Fitting an antibody to a glutaredoxin domain

A tyrosine sits between two cysteines on our target, a glutaredoxin domain-containing protein, in the short motif Cys-Val-Tyr-Cys. The binder is an antibody Fv that covers this tyrosine and the neighbouring loops and strand. Structures and outcomes here are all computed, with effects on binding estimated from models of the complex rather than measured.

Target: MPKVTIYTTPTCVYCKMTKDFFKENNVTYEEKDVSVDAAARDEMVAKSNQMGVPVIDIDGELTIGFDKERILKLLNINK

Starting binder: VH: QVQLQQWGAGLLKPSETLSLTCGVYGESLSDHYWSWVRQPPGKRLEWIGEIKHGGSPLYHPSLKSRVTISLDMSKNQFSLNLTSVTAADTAVYFCARRDDDDGQWFDPWGQGTLVTVSS VL: DIQMTQSPSFVSASVGDRVTITCRASQGNNFGVAWYQQKPGKAPKLVIYANDNLESGVPSRFSGSGSGTEFTLTISSLQPEDFATYYCQHLVSLSSFGQGTKLEIK

Computed backbone of the complex, before any changes:
């Protein structure tokens, strides 16, 4: 199973929508709250070269925001 | 209706510090993200950074070493300092609000301040 | 980094024309874009938020649409006050603005 990390903040509506998608598809993920975790924030910025959330890391492949087709492909989930 | 009004010196020499202030009227600074965005002449908008009350400021990585954004809760104002300016920092500078609950967009904006760095 | 590329760079059109402006993202994005109108010497003004929602006070002739990598702003019947430059912005990568589309009177 791929390693999934999501960088979020508590008030981010798009982060909530992204997490709901992963829950609906039974995807286990690690959540890093960049509003309180400075190391996670620096990590996200180093990887993505930008500050916005959500950022989704699936085995080192980044999605800035949400792209359903890309994410399903990276997770190797059949339709 | 929320309004943003900004001020500061618009003509600088290289190596000086750009200093702008944005006053917020009709709303408290205690919510939302308070942002600075700039636009070099004839070019696209460039996000500089933002700050939320009770949080640390967030800066674009390319500017982080030179930028400071601060809140003054007693005056309901926030500020931008950009050190060691060069001609590349010539732009119109805008303050703007980004809603912390819904917003991934900027509304409203300040009126803008043209900052020219002489060569 | 998300690159936003607008097309066309210029539109020359007449009052009453229908105009479509396109914004392309270098990576797909289901949350979409925001659209701003900017007149010379003025701050940008939000027109469309959350991809396809009309901002309060913006005329209904403006609409947004699109998904994936391609997004559009449409003005169904141009008015004199619509001649301006339009920018798209990625709704997650806050620093990712399009280069702009200037809409001029023919």
């Amino acid at each position: 199973m791929p390693k999934v990390t999501i960088y979020t903040t508590p008030t981010c509506v798009y982060c909530k929508m992204t997490k709901d998608f992963f829950k609906e598809n039974n995807v286990t993920y690690e959540e890093k709250d960049v509003s309180v975790d400075a190391a996670a924030r620096d990590e996200m910025v180093a990887k993505s070269n930008q500050m916005g959330v959500p950022v989704i890391d699936i085995d080192g492949e980044l999605t800035i925001g949400f792209d359903k087709e890309r994410i399903l492909k990276l997770l190797n989930i059949n339709k | 209706q929320v309004q943003l009004q900004q001020w500061g010196a618009g003509l600088l020499k290289p190596s000086e510090t750009l200093s702008l202030t944005c006053g917020v009227y009709g709303e408290s600074l205690s919510d939302h993200y308070w942002s600075w965005v700039r636009q070099p002449p004839g070019k696209r908008l460039e996000w500089i950074g933002e700050i939320k009350h009770g949080g640390s400021p967030l800066y674009h990585p390319s500017l982080k070493s030179r930028v400071t954004i601060s809140l003054d809760m007693s005056k309901n104002q926030f500020s931008l300092n950009l050190t060691s300016v060069t001609a590349a920092d010539t732009a119109v500078y805008f303050c703007a609000r980004r809603d912390d609950d819904d917003g991934q967009w900027f509304d409203p904006w300040g009126q803008g301040t043209l900052v020219t760095v002489s060569s | 980094d998300i690159q936003m590329t607008q097309s066309p760079s210029f539109v020359s059109a007449s009052v009453g024309d229908r105009v479509t402006i396109t914004c392309r993202a270098s990576q797909g994005n289901n949350f979409g874009v925001a659209w701003y109108q900017q007149k010379p010497g003025k701050a940008p003004k939000l027109v469309i938020y959350a991809n396809d929602n009309l901002e309060s006070g913006v005329p209904s002739r403006f609409s947004g649409s699109g998904s994936g990598t391609e997004f559009t702003l449409t003005i169904s019947s141009l008015q004199p006050e619509d001649f301006a430059t339009y920018y798209c912005q990625h709704l997650v990568s806050l620093s990712s603005f399009g280069q702009g589309t200037k809409l001029e009177i023919k």

H: and L: mark the binder's heavy and light chains, and residues without a prefix belong to the target. Numbering is sequential along each chain, not by an antibody scheme. Each design is built on the running best and compared with it.

Does changing H:leucine 58 to methionine and L:leucine 94 to tyrosine make a weaker binder?

Prediction: yes, much weaker. H:Leu58, in CDR-H2, rests against the target's Arg41 and Met51, while L:Leu94, in CDR-L3, only grazes Gln50. The pair yields no reliable model of the complex, so there are no new contacts to explain the loss. The starting design stays.

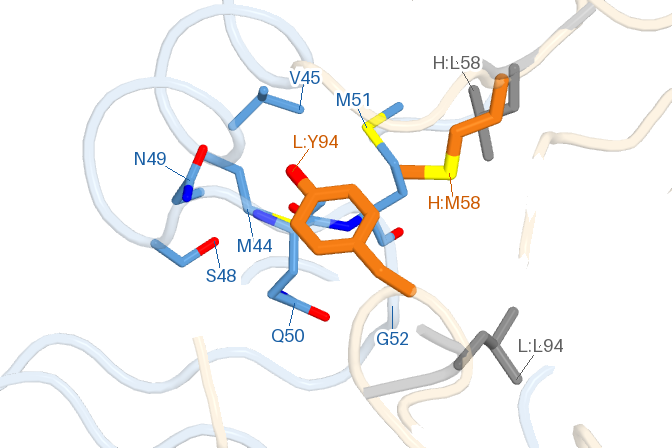
H:Met58 and L:Tyr94 laid onto the earlier pose near Val45, Gln50 and Met51, with old side chains gray, new ones orange and target residues blue. Here and below, any dashes link polar atoms that lie close in one sampled model; the text goes by what most predictions agree on, which may be fewer bonds.

If the running best takes H:leucine 58 to isoleucine and L:phenylalanine 31 to tyrosine, which way does binding move?

Prediction: sharply downward, with no dependable pose. L:Phe31, in CDR-L1, nestles among Tyr14, Met17, Pro54, Gly65 and Phe66. A hydroxyl may be hard to bury in that greasy patch, though the branched isoleucine could equally be responsible.

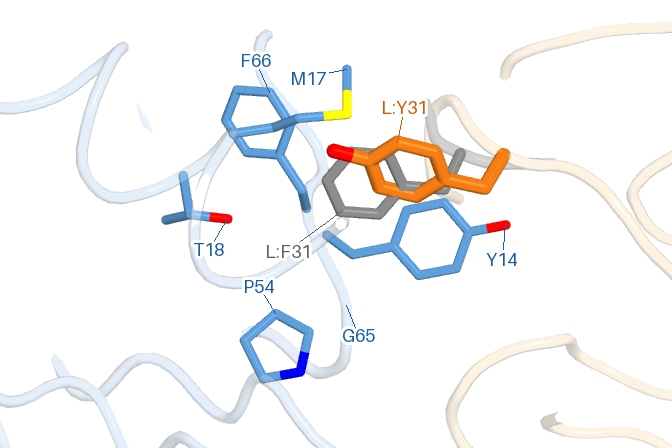
L:phenylalanine 31 to tyrosine, beside Tyr14, Met17 and Phe66.

Is H:leucine 58 to methionine with L:asparagine 30 to aspartate an improvement or a regression?

Prediction: an improvement, and both changes are kept. Like the asparagine, L:Asp30 in CDR-L1 hydrogen-bonds to the backbones of Phe66 and Lys68, and it now also touches Asp67, despite their shared negative charge. H:Met58 holds Met51 but eases off Arg41, and H:Pro61 loses Met51. Aspartate may accept a backbone hydrogen bond more strongly, but neither change can be credited alone.

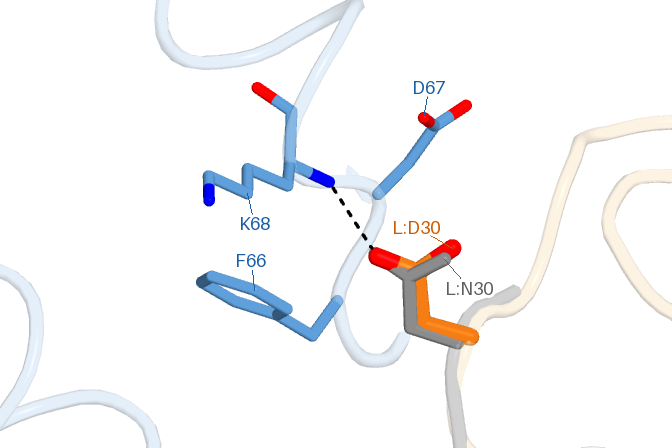
L:asparagine 30 to aspartate, with Phe66, Asp67 and Lys68.

Good or bad for binding: L:valine 92 to isoleucine?

Prediction: neither, so valine stays. This CDR-L3 residue lies against Val53, Pro54, Ile64 and Gly65. Isoleucine keeps all four and reaches Tyr14, which suggests room for an extra carbon but little reward for it.

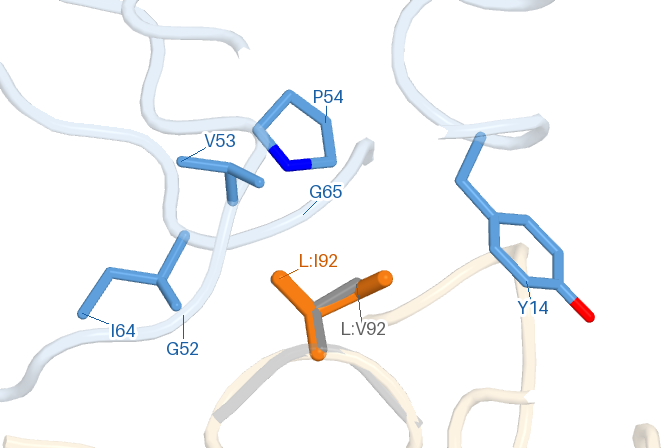
L:valine 92 to isoleucine, among Tyr14, Val53, Pro54 and Ile64.

Does H:aspartate 101 to glutamine weaken the binder?

Prediction: not weaker, just equivalent, and the change is dropped. Both side chains merely brush Thr11 and Val13 from CDR-H3, so charge probably matters little here. Added contacts elsewhere, L:Phe31 with Pro54 and L:Ser93 with Gln50, bring no net gain.

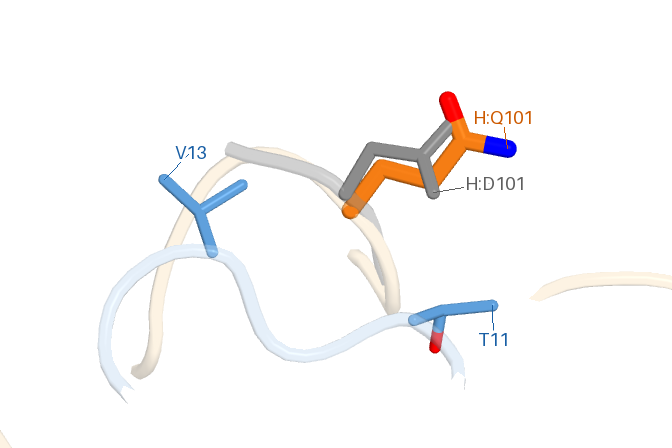
H:aspartate 101 to glutamine, near Thr11 and Val13.

Suppose the running best acquires L:leucine 91 to isoleucine. Where does binding go?

Prediction: upward, making this the new running best. In the preceding model the CDR-L3 leucine hardly meets Tyr14. Isoleucine sits against it, and L:Phe31 settles onto Pro54. Branching closer to the backbone probably puts nonpolar surface where the tyrosine ring can use it.

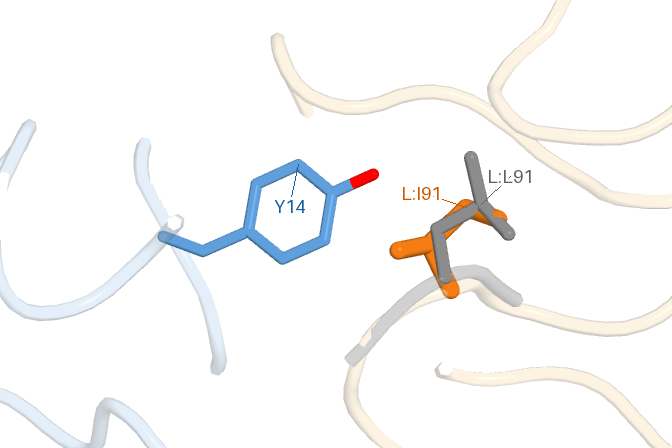
L:leucine 91 to isoleucine, next to Tyr14.

Is H:tryptophan 105 to leucine with L:aspartate 30 to tryptophan a step forward or back?

Prediction: a long step back, with no trustworthy pose. H:Trp105, in CDR-H3, only skims Tyr14, though it may support its own loop. A bulky indole at L:30 cannot accept the hydrogen bond that aspartate takes from the Lys68 backbone. Either change could account for the loss.

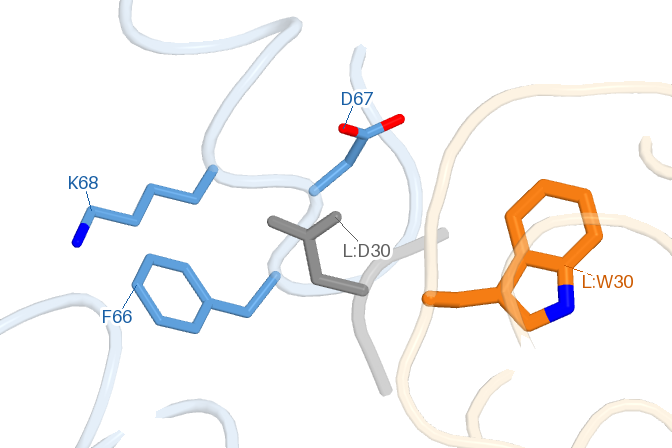
L:aspartate 30 to tryptophan, by Phe66, Asp67 and Lys68.

Good or bad for binding: L:valine 92 to leucine?

Prediction: very bad. Valine fits against Gly52, Val53, Pro54, Ile64 and Gly65, whereas leucine leaves the binder's placement uncertain. Since isoleucine is the same size and is tolerated, shape is the likely issue: valine and isoleucine branch at the first side-chain carbon, leucine one carbon further out.

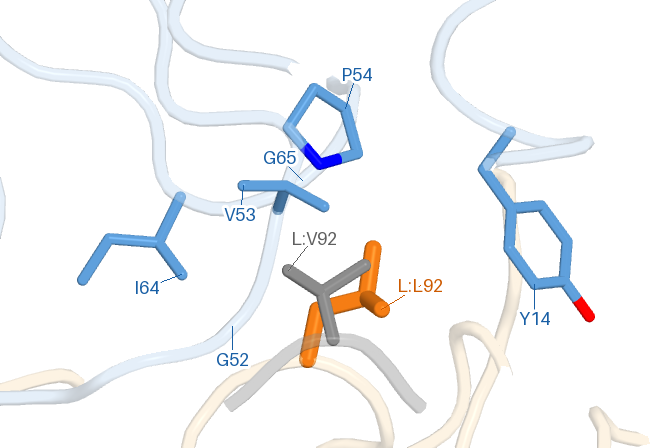
L:valine 92 to leucine, among Val53, Pro54, Ile64 and Gly65.

Would L:valine 92 to phenylalanine give a weaker binder?

Prediction: yes, weaker. The ring reaches Tyr14 and Phe66 but gives up Gly52 and Val53. H:Gln104 trades Tyr14 for a hydrogen bond to the Val53 backbone, and L:Phe31 loses Pro54 and Gly65. The larger side chain seems to gain its contacts at its neighbours' expense, so valine remains.

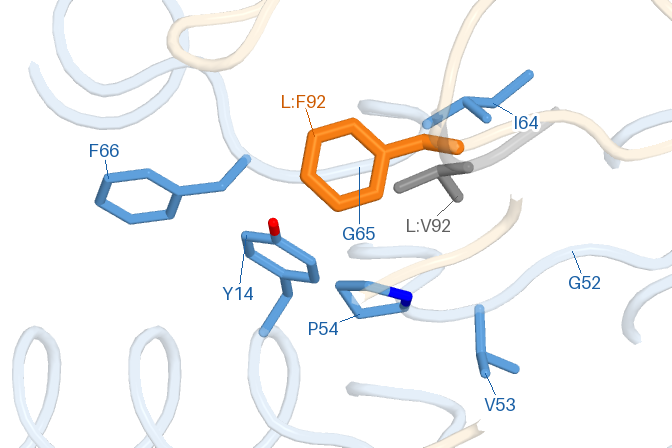
L:valine 92 to phenylalanine, with Tyr14, Val53, Ile64 and Phe66.

With L:glutamine 27 to leucine and L:alanine 50 to leucine, which direction does binding take?

Prediction: steeply downward, and no convincing pose emerges. L:Gln27, in CDR-L1, hydrogen-bonds to the backbone of Leu62 and Ile64 on a target strand, which a leucine side chain cannot do. L:Ala50, in CDR-L2, is just within reach of Tyr14, and added bulk there might also hurt.

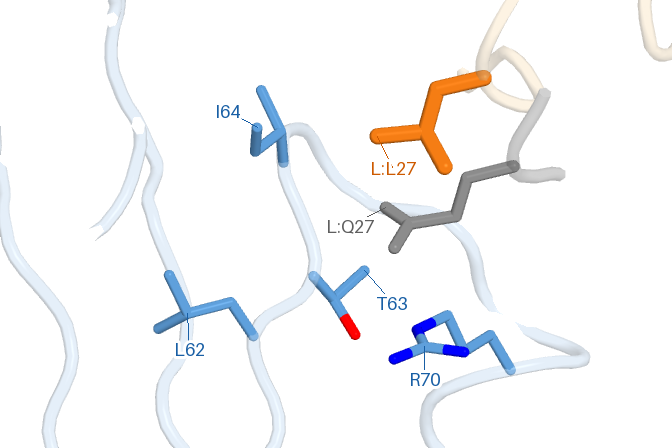
L:glutamine 27 to leucine, alongside Leu62, Thr63, Ile64 and Arg70.

Is H:methionine 58 to lysine with L:glycine 28 to lysine an improvement or a regression?

Prediction: a severe regression, without a reliable pose. H:Met58 lies against Arg41 and Met51 in the running best, so lysine would bring positive charge beside an arginine. L:Gly28 sits at the fringe of Phe66 and Asp67, where CDR-L1 may need its flexibility. The two effects cannot be separated.

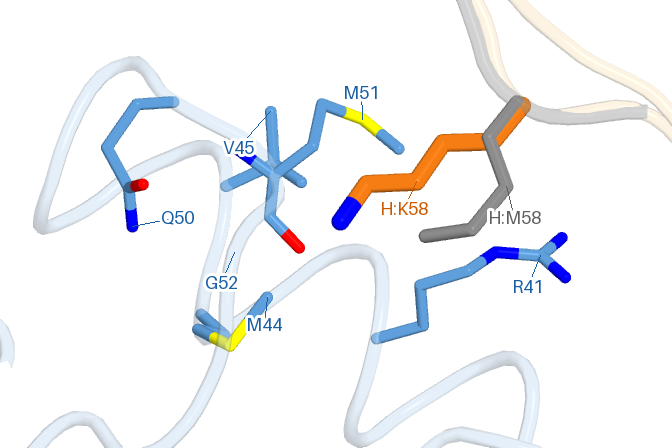
H:methionine 58 to lysine laid onto the earlier pose, near Arg41 and Met51.

Good or bad for binding: L:aspartate 30 to proline with L:phenylalanine 31 to leucine?

Prediction: very bad, and the model finds no firm placement. Proline lacks both a backbone NH and a polar side chain, threatening the bonds to Phe66 and Lys68. Leucine removes the aromatic ring that spans Tyr14, Met17 and Phe66. Either loss might be enough.

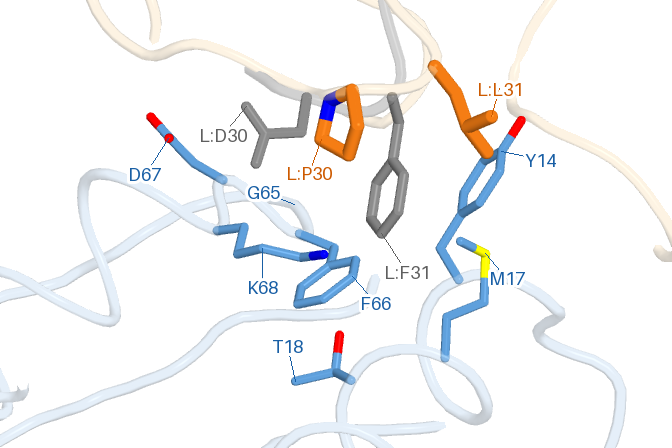
L:Pro30 and L:Leu31, with Tyr14, Met17, Phe66 and Lys68.

Does H:methionine 58 to aspartate with H:glutamine 104 to tryptophan weaken the binder?

Prediction: yes, it is weaker. H:Asp58 forms a salt bridge with Arg41 but leaves Met51, and H:Pro61 loses Val45. In CDR-H3, tryptophan leans on Tyr14 as glutamine did. The salt bridge may not repay the lost nonpolar contact, although the tryptophan could share the blame.

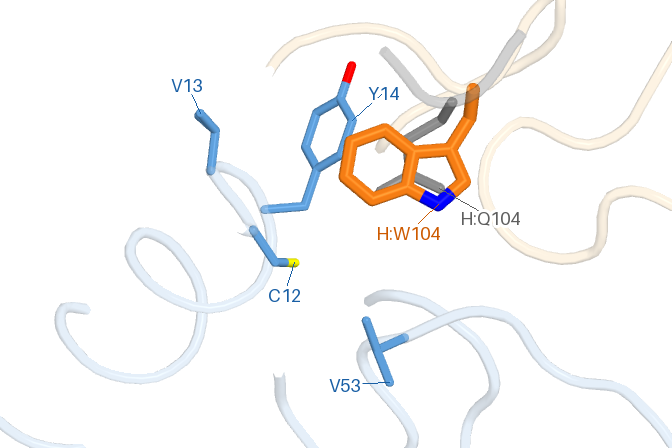
H:glutamine 104 to tryptophan, near Cys12, Val13, Tyr14 and Val53.

If the running best gains L:asparagine 29 to phenylalanine, which way does binding move?

Prediction: far downward, with no credible pose. The asparagine has only a glancing contact with Phe66, which does not explain so large a loss. Perhaps the ring distorts CDR-L1 between the hydrogen-bonding L:Gln27 and L:Asp30.

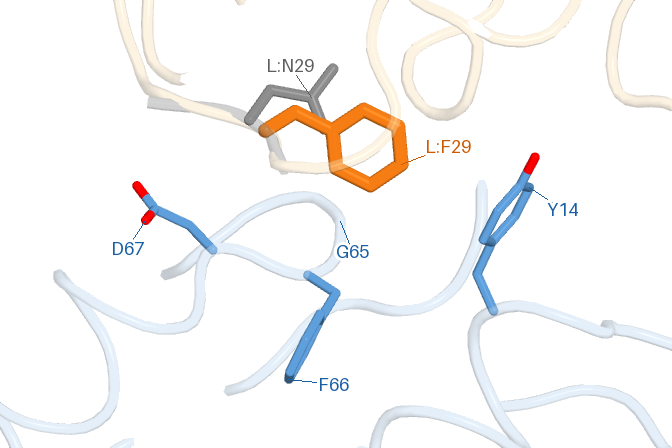
L:asparagine 29 to phenylalanine, near Gly65, Phe66 and Asp67.

Is L:leucine 94 to tyrosine an improvement or a regression?

Prediction: an improvement, and it is carried forward. Where leucine only grazes Gln50, tyrosine lies against Met51 and Gly52, and L:Ser93 gains a hydrogen bond to Gln50. A flat ring plausibly suits this loop, outweighing the contacts that L:His90 loses with Ile64 and L:Val92 with Gly52. The same tyrosine and H:Met58 fared badly in the first design, before L:Asp30 and L:Ile91 were present, so context appears to matter.

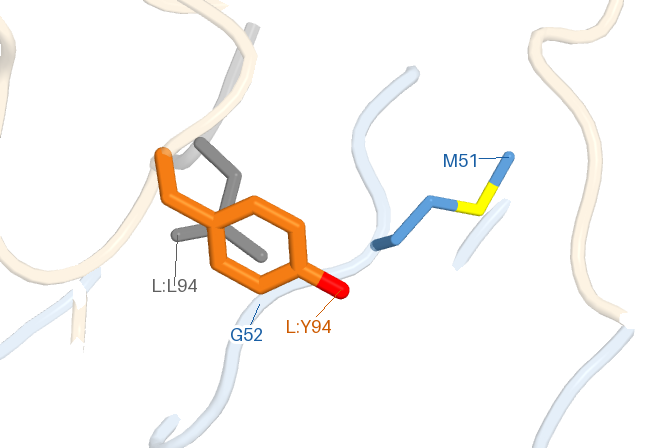
L:leucine 94 to tyrosine, beside Met51 and Gly52.

Good or bad for binding: L:aspartate 30 to threonine with L:valine 92 to serine?

Prediction: very bad. The binder shifts position, L:Thr30 has no lasting contact with the target, and L:Ser92 scarcely reaches Val53. The bonds from L:30 to Phe66 and Lys68 vanish along with valine's nonpolar fit, so two anchors are probably lost together.

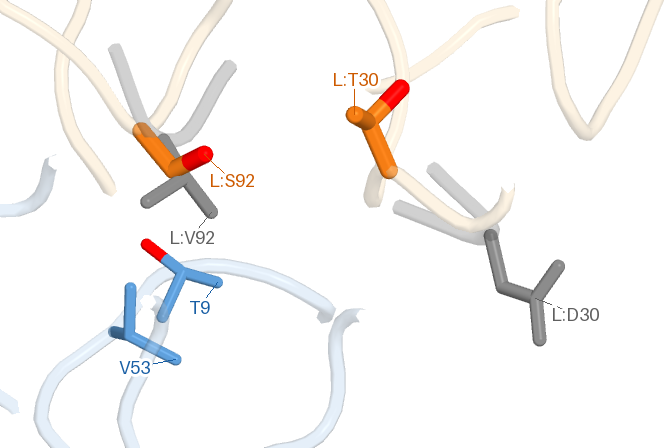
L:Thr30 and L:Ser92, with the old binder laid onto the new pose, near Thr9 and Val53.

With L:Tyr94 in place, does L:valine 92 to isoleucine make a weaker binder?

Prediction: no, about the same. Isoleucine again adds Tyr14 to valine's contacts with Val53, Pro54, Ile64 and Gly65, to no clear benefit. Valine is retained.

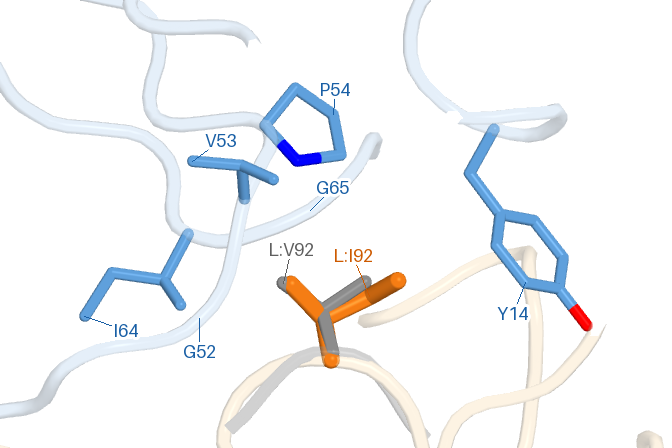
L:valine 92 to isoleucine, with Tyr14, Val53, Pro54 and Gly65.

Suppose the running best takes H:aspartate 100 to arginine and L:glutamine 27 to leucine. Where does binding go?

Prediction: sharply downward, with no dependable pose. H:Asp100, in CDR-H3, bonds to Thr11 through its backbone, which arginine could in principle preserve. Leucine forfeits the side-chain bonds to Leu62 and Ile64. Both designs containing L:Leu27 fare very badly, which points to the glutamine, though it is never changed alone.

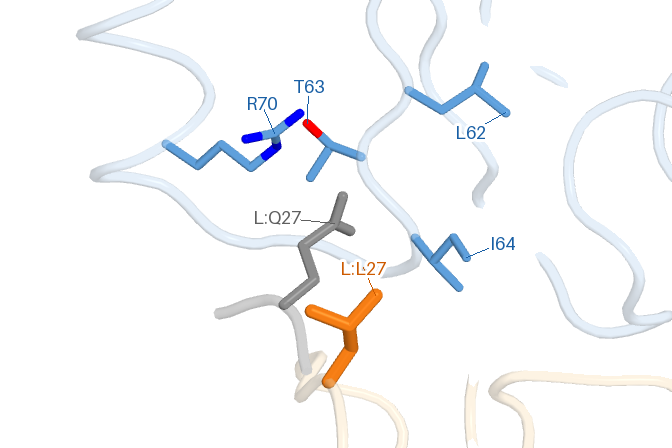
L:glutamine 27 to leucine, facing Leu62, Thr63 and Ile64.

The best design overall carries H:Met58, L:Asp30, L:Ile91 and L:Tyr94. Its modelled interface is confident, and it is predicted to bind far better than the start.

Final binder: VH: QVQLQQWGAGLLKPSETLSLTCGVYGESLSDHYWSWVRQPPGKRLEWIGEIKHGGSPMYHPSLKSRVTISLDMSKNQFSLNLTSVTAADTAVYFCARRDDDDGQWFDPWGQGTLVTVSS VL: DIQMTQSPSFVSASVGDRVTITCRASQGNDFGVAWYQQKPGKAPKLVIYANDNLESGVPSRFSGSGSGTEFTLTISSLQPEDFATYYCQHIVSYSSFGQGTKLEIK

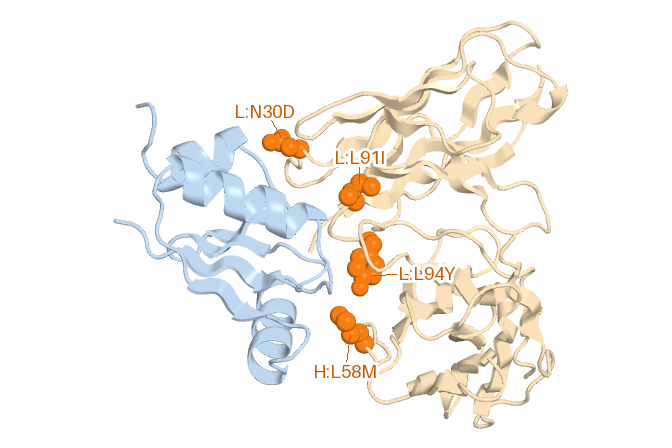
The final complex, with the target pale blue, the binder pale orange and the changed side chains as orange spheres.

The predictions favor an interface carried mostly by the light chain. Around the target's Tyr14, Pro54 and Ile64, they prefer closely fitted nonpolar side chains: isoleucine at L:91, valine or isoleucine at L:92 and, less certainly, phenylalanine at L:31. The target's backbone from Leu62 to Lys68 appears to want polar partners, with glutamine at L:27 and aspartate at L:30. Met51 is best served by tyrosine at L:94, alongside H:Met58 and the framework's H:Trp47.

The models argue against leucine or phenylalanine at L:92 and a bulky ring at L:29. Paired changes also caution against charge at H:58 and against giving up the hydrogen bonds of CDR-L1. Throughout, an extra contact is no guarantee of better predicted binding, and side-chain shape can matter as much as size.